The target was the tail fiber assembly protein from Paenibacillus.

Target sequence: MSKIGPKVYYRKTTGEVIYITSQVESPWAVETTKEQDMGFYPQLKGFDPEQVDVLKLEFDKYTEDFTRAKSYWVNPDTGKLEFAYVDTGESKPDYQAPLTEQVSDLKARQDSTEAALLALMDVTKA

Starting nanobody, numbered sequentially along the chain rather than by an antibody scheme: QVQLQESGGGLVQPGGSLRLSCAASGSVSGIEYMGWYRQAPGKQREPVAISNFLGTTHYAEPVKGRFTISRDNAQNKVYLQMNSLKPEDTAVYYCWLTYGGLPGRSWGQGTQVTVSS

Structure prediction before any mutation:
């Protein structure tokens, strides 16, 4: 069973997302190229390929982020996908890193803190 | 949001034929893959046939030569012509598609196909 994640096509200079391809799980799923996608999808036709970039995502990794977000873009300064989860009523969305990654980072820091505490407890016993 | 409705299931004798239909409604632009899965009692759901956006079709080995998938993009329908049906084809058949965006998938409610003498 092959799993193909979505591809985010965006304008290089602004980070505006133009189109997100579907993700698919199938024994017959085949990865497509930028050229194939830009020739097939009406939303991508007419763009100069040099003005468009693509960000490949892992299958199912950001599904919750896309479901909860009000908007999203690819930050042109970092090249990373970012989400705005709340509508502030302001003209600029409050973009941030995916919550999925933020939770993972917090768990990693929690694990490191626990390991450091256990190591400190061993030293104080000696 | 895309809704799917299957039809055409039923009871048929071995060697018989059925034609399943699936109609997609809602925001149907950007449909990429369309296809059929099936699930027999006590078994995991398995792929049967797929039609991709490049016009390529694929079939699971047990149904090759007997089943034919087709799609009508103008009406947003997909069909499964099932010929030479066997008792092992007995299952609930689900229509399935993908579309742009996320989560980007929809499933039908299923239609029962029963092949029995």
């Amino acid at each position: 069973m092959s799993k193909i994640g979505p591809k985010v096509y965006y304008r290089k200079t602004t980070g505006e997302v133009i189109y997100i391809t579907s993700q698919v799980e199938s024994p017959w799923a085949v990865e497509t190229t930028k050229e194939q996608d830009m020739g097939f999808y009406p939303q991508l036709k007419g763009f100069d390929p040099e003005q468009v970039d693509v960000l490949k995502l892992e299958f199912d990794k950001y599904t919750e982020d896309f479901t909860r977000a009000k908007s999203y873009w690819v930050n042109p300064d970092t090249g990373k996908l970012e989400f705005a989860y709340v509508d502030t009523g302001e003209s600029k969305p409050d973009y941030q890193a995916p919550l999925t990654e933020q939770v993972s980072d917090l768990k990693a820091r929690q694990d490191s803190t626990e390991a450091a505490l256990l190591a400190l407890m061993d030293v104080t016993k000696a | 949001q895309v809704q799917l409705q299957e039809s055409g299931g039923g009871l048929v004798q071995p060697g018989g034929s059925l034609r399943l239909s699936c109609a997609a409604s809602g925001s149907v632009s950007g449909i990429e893959y369309m296809g059929w899965y099936r699930q027999a009692p006590g078994k995991q759901r398995e792929p049967v046939a797929i039609s991709n956006f490049l016009g390529t079709t694929h079939y699971a080995e047990p149904v090759k030569g007997r089943f034919t998938i087709s799609r009508d993009n103008a009406q947003n329908k997909v069909y499964l012509q099932m010929n030479s049906l066997k008792p092992e084809d007995t299952a609930v058949y689900y229509c399935w598609l993908t579309y742009g965006g996320l989560p980007g998938r929809s499933w039908g409610q299923g239609t029962q196909v029963t092949v029995s003498s």

Every structure and binding effect described here was computed, not measured.

The first candidate carried Thr98Ile in CDR3. Applied to the starting template, the mutation was predicted to disfavor binding. Thr98 had hydrogen-bonded to target Ser22 and rested against target Val24, whereas the isoleucine variant could not be placed reliably. Isoleucine keeps the branched shape but lacks the hydroxyl, which probably mattered.

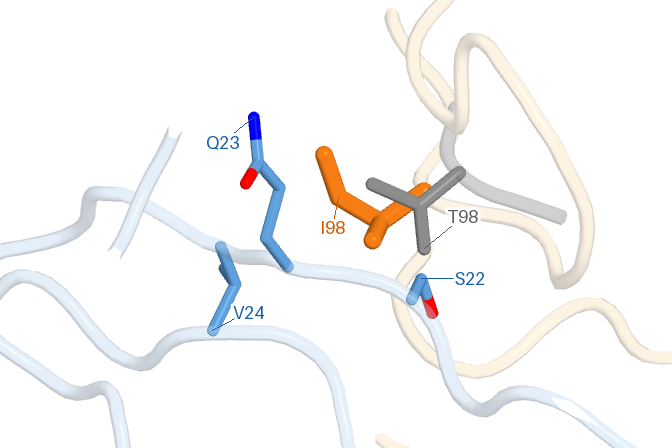
Thr98Ile beside target Ser22, Gln23 and Val24, with the old side chain gray, the new one orange and target residues blue. Here and below, any dashes link polar atoms that lie close in one sampled model; a bond that most other predictions lack is treated as absent in the text.

Following Gly30Asn in CDR1, predicted binding was enhanced. Glycine had only grazed target Tyr19, while the new amide hydrogen-bonded to target Gln43. That polar link apparently outweighed the loss of packing between binder Leu102 and target Gln23. This candidate became the template.

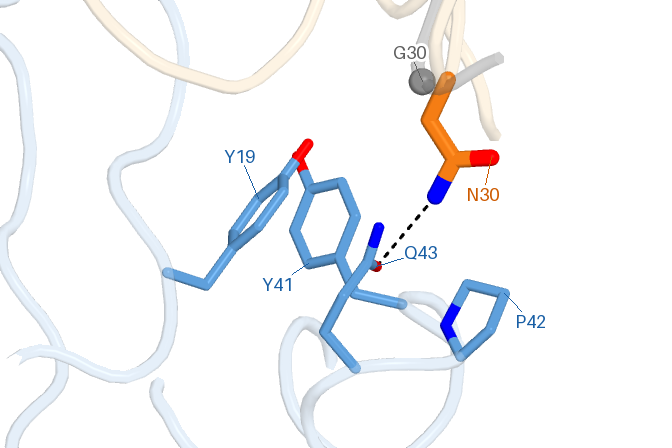
Gly30Asn with target Tyr19, Tyr41, Pro42 and Gln43.

For Glu32Tyr in CDR1, computed binding moved downward. Glu32 had hydrogen-bonded to target Tyr19, Tyr41 and Ser22, including the serine's backbone. Tyrosine instead lay against target Thr32 and Phe40. Binder residues 30, 99 and 100 gained hydrogen bonds, but Thr98 lost its bond to target Ser22, and binder Phe53 and Ala60 lost packing. The ring seemed a poor substitute for a carboxylate among several donors.

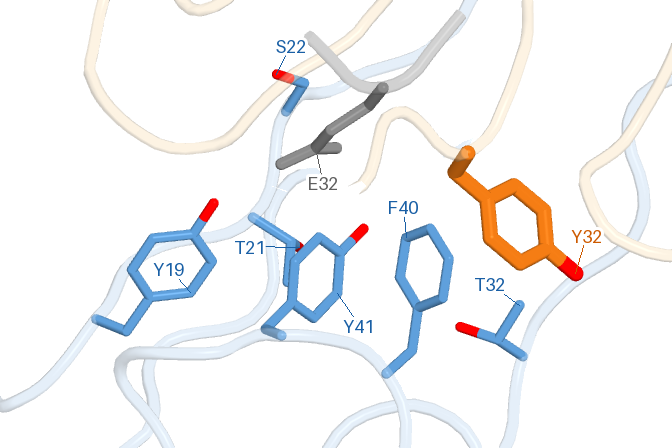
Glu32Tyr with target Tyr19, Thr21, Ser22, Thr32, Phe40 and Tyr41.

Applied to the template, Tyr33Leu in CDR1 strongly disfavored binding in the model. Tyr33 had packed against target Val24, and with leucine the arrangement of the complex became uncertain. Hydrophobicity alone was apparently insufficient, so the ring's reach, flat face or hydroxyl may have been needed.

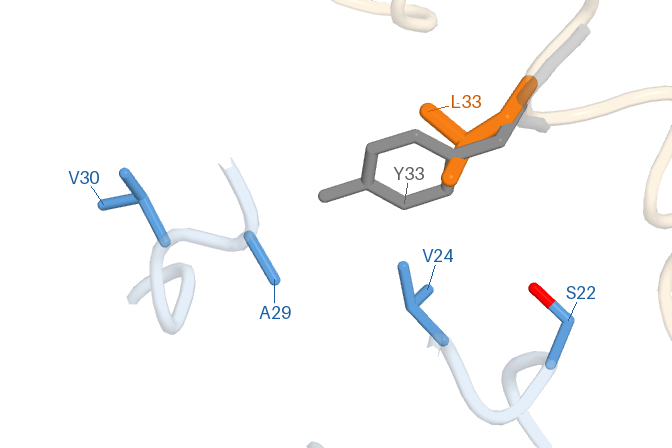
Tyr33Leu with target Ser22, Val24, Ala29 and Val30.

Following Tyr99Phe in CDR3, predicted binding was essentially unaltered. Both rings merely brushed target Ser22, suggesting that the hydroxyl contributed little. The template kept its tyrosine.

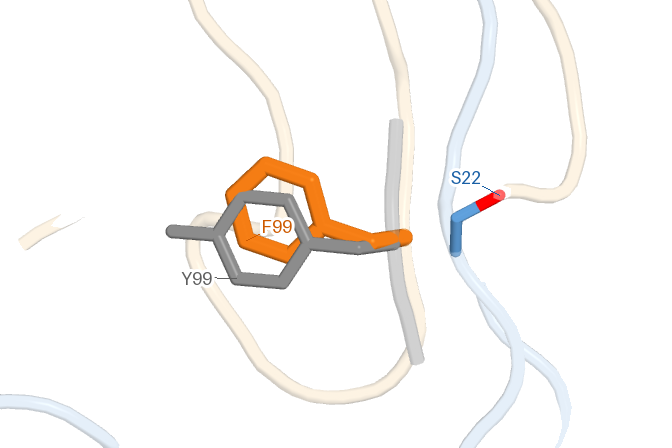
Tyr99Phe beside target Ser22.

With Gly100Ala in CDR3, expected binding went down. Glycine had lightly touched target Tyr19 and Ile20, and alanine packed against that tyrosine. The added contact did not explain the decline, though the loop may have needed a backbone shape that glycine adopts more easily.

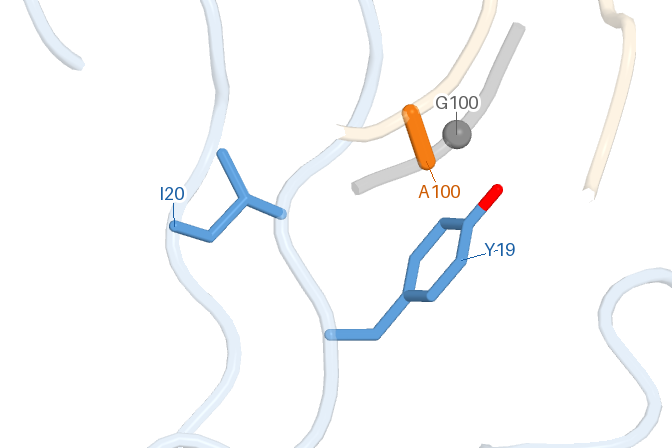
Gly100Ala with target Tyr19 and Ile20.

Gly100Asp, applied to the same template, was also predicted to disfavor binding. Glycine's light contacts with target Tyr19 and Ile20 gave way to a complex with no dependable placement. Charge beside these largely nonpolar residues may have added to the cost of replacing glycine.

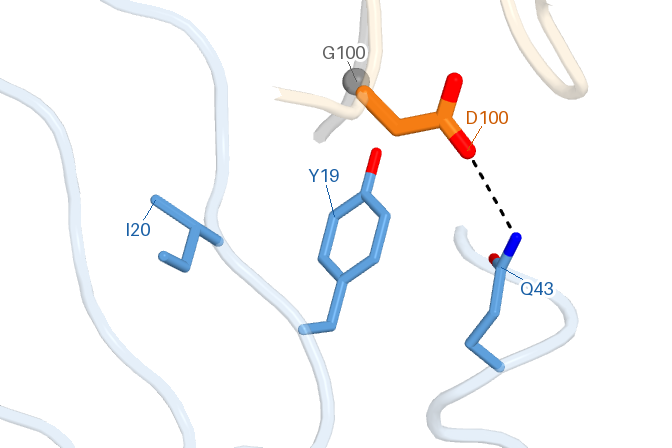
Gly100Asp with target Tyr19, Ile20 and Gln43.

Following Gly100Asn, modelled binding was reduced. Asparagine only skimmed target Tyr19, and the loop's contacts shifted. Binder Gly101 traded its backbone bond with target Ile20 for one to Tyr19, while binder Leu102 took over bonding to Ile20 and packed against it. Binder Thr98 lost its bond to target Ser22. Small, charged and neutral polar replacements had all fared worse, suggesting a need for glycine itself.

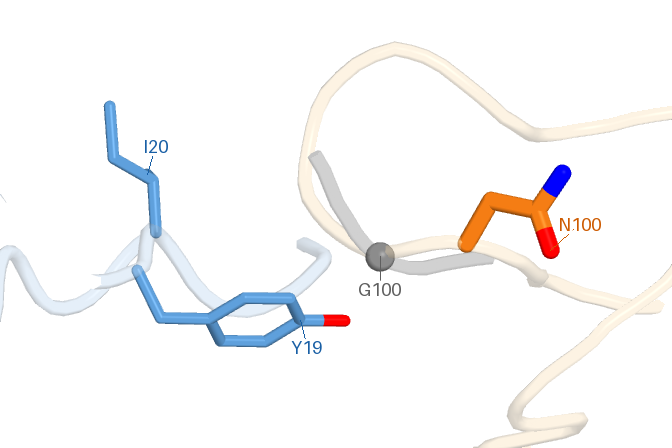
Gly100Asn with target Tyr19 and Ile20.

For Glu32Arg, the predicted direction was sharply downward. Glutamate's hydrogen bonds to target Tyr19, Ser22 and Tyr41 were replaced by no trustworthy arrangement. Arginine is longer, positive and a hydrogen-bond donor, all plausibly unsuited to a site that had accommodated a negative acceptor.

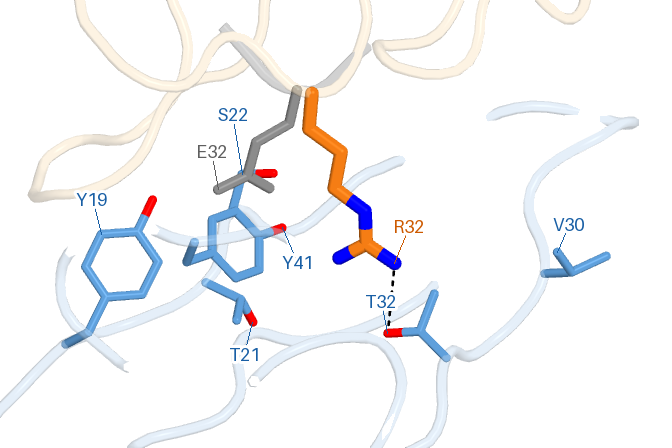
Glu32Arg with target Tyr19, Thr21, Ser22, Val30, Thr32 and Tyr41.

Applied to the template, Gly101Leu in CDR3 disfavored computed binding. Gly101 had formed a backbone-to-backbone hydrogen bond with target Ile20, a strand residue that leucine scarcely reached. Binder Asn30 and Leu102 gained packing on target Tyr41 and Ile20, respectively, and binder Gly100 bonded to target Tyr19. These gains apparently could not replace the main-chain pairing.

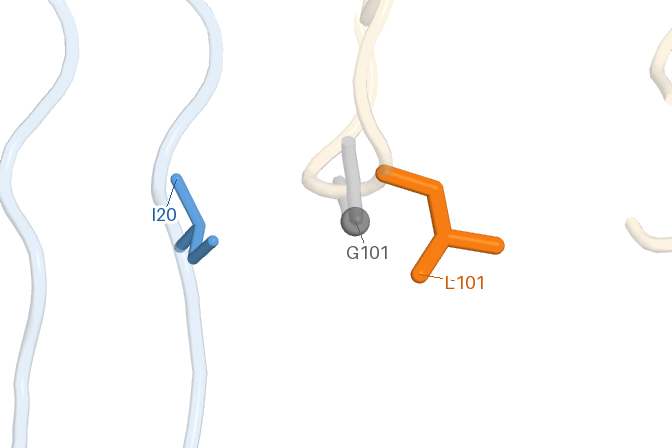
Gly101Leu beside target Ile20.

Following Glu32Gln, predicted binding was reduced. Glutamine is nearly the same size as glutamate, yet the model could not settle on a complex, leaving the bonds to target Tyr19, Ser22 and Tyr41 in doubt. Together with the tyrosine and arginine results, this pointed to the carboxylate, with its charge and two accepting oxygens, as the useful feature.

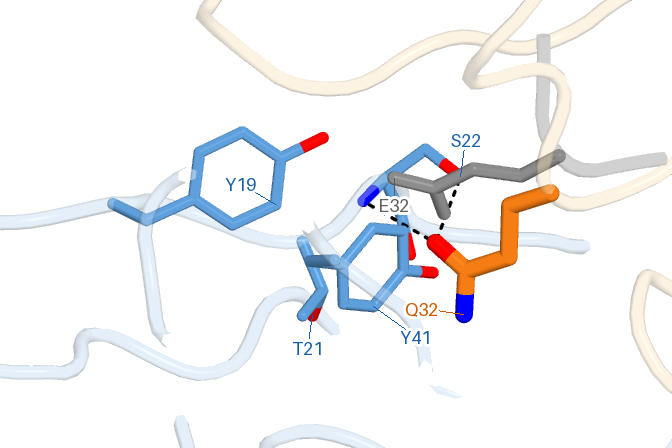
Glu32Gln with target Tyr19, Thr21, Ser22 and Tyr41.

With Phe53Met in CDR2, expected binding moved in no clear direction. Methionine preserved phenylalanine's packing on target Thr32 and Phe40 and also reached Tyr41, while binder Pro103 met target Pro6. A flexible nonpolar chain seemed to serve about as well as the ring, and the template was unchanged.

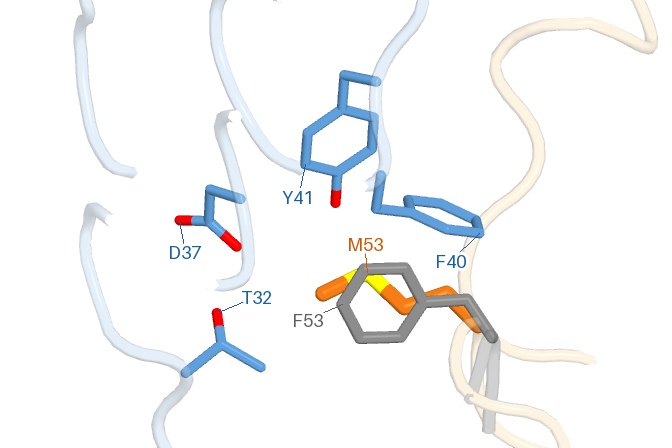
Phe53Met with target Thr32, Asp37, Phe40 and Tyr41.

Applied to the template, Thr98Leu was predicted to disfavor binding. Threonine had hydrogen-bonded to target Ser22, and the leucine variant gave no reliable complex. Like isoleucine, leucine adds bulk and removes the hydroxyl, so this position probably called for a small polar residue.

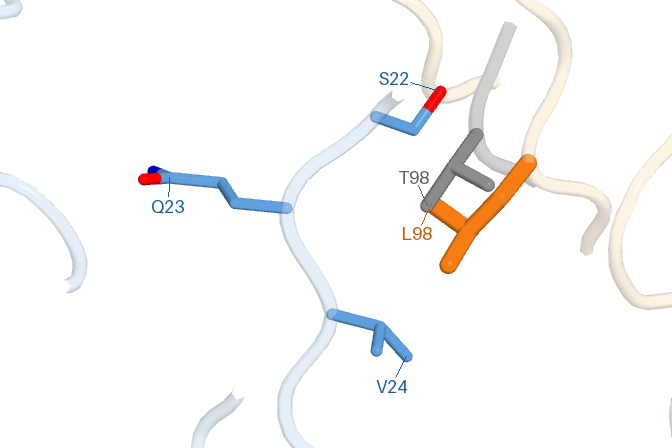
Thr98Leu with target Ser22, Gln23 and Val24.

Following Ile50Thr in CDR2, modelled binding was about the same. Both residues packed against target Trp28, and binder Leu102 picked up a contact with target Pro6. The tryptophan seemed to tolerate a smaller, more polar branched neighbor. The template retained Ile50.

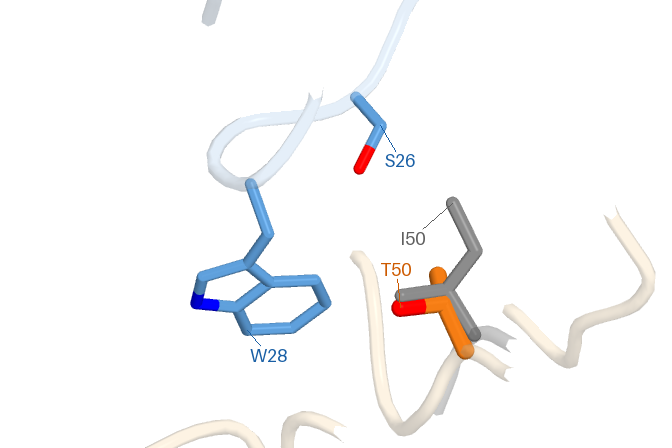
Ile50Thr with target Ser26 and Trp28.

For Phe53Tyr, computed binding moved upward. The ring still packed on target Thr32 and Phe40, and now on Tyr41. Tyrosine also hydrogen-bonded to the side chain of target Asp37 and the backbones of Gln36 and Asp37, in a helix. Elsewhere, binder Asn30 bonded to target Tyr19 and packed on Tyr41, and binder Leu54 met target Thr32. Since methionine had also reached Tyr41 without benefit, the hydroxyl was the likely source of the gain. This candidate became the template.

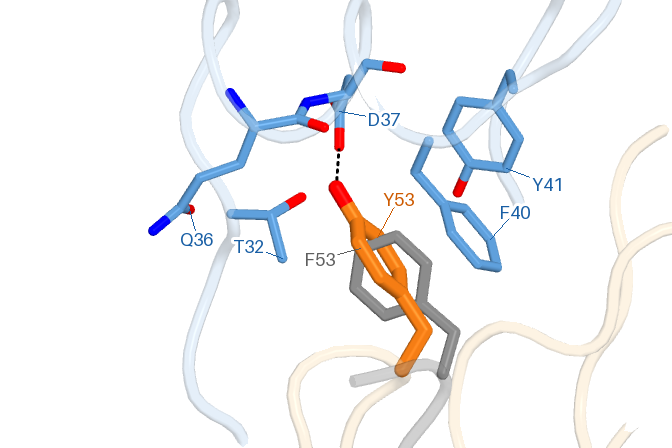
Phe53Tyr with target Thr32, Gln36, Asp37, Phe40 and Tyr41.

Applied to this template, Tyr99Val favored predicted binding. Valine, like tyrosine, made only glancing contact with target Ser22, so its own contacts did not explain the result. Binder Tyr33 gained packing on target Ile4 but lost a bond to the backbone of target Val30. Binder Trp96 reached target Ser26, and the backbone of binder Pro103 bonded to target Gln23. Removing a ring, which phenylalanine had not done, may have let the loops settle differently. The mutation was kept.

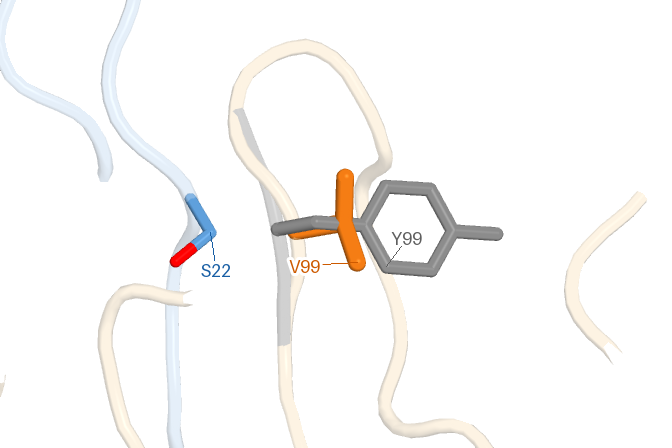
Tyr99Val beside target Ser22.

The best design combined Gly30Asn, Phe53Tyr and Tyr99Val. Its predicted binding was far better than that of the starting nanobody, and its interface was modelled with confidence.

Final sequence: QVQLQESGGGLVQPGGSLRLSCAASGSVSNIEYMGWYRQAPGKQREPVAISNYLGTTHYAEPVKGRFTISRDNAQNKVYLQMNSLKPEDTAVYYCWLTVGGLPGRSWGQGTQVTVSS

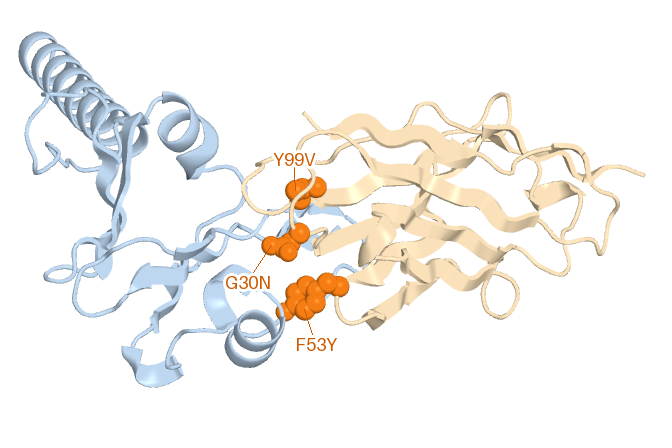
The final complex, with the target pale blue, the binder pale orange and the side chains that differ from the start shown as orange spheres.

Overall, the predictions favored a binder that satisfied the polar groups around target Tyr19, Ser22 and Tyr41. That meant a carboxylate at binder position 32, a small hydroxyl-bearing residue at 98, and an amide at 30 that also reached target Gln43. Tyrosine was preferred at 33, against target Ile4 and Val24, and at 53, where it joined packing on target Phe40 to hydrogen bonds at Gln36 and Asp37. Glycine suited 100 and 101, the latter pairing with the backbone of target Ile20, and valine suited 99 better than tyrosine.

Binder Pro47, Ile50 and His58 covered target Trp28, and binder Trp96 lay on target Val24 and Ser26, though of these only position 50 was varied. The predictions argued against replacing Glu32, even with glutamine, putting larger nonpolar residues at 98, substituting leucine for Tyr33, or adding side chains to the two CDR3 glycines at 100 and 101.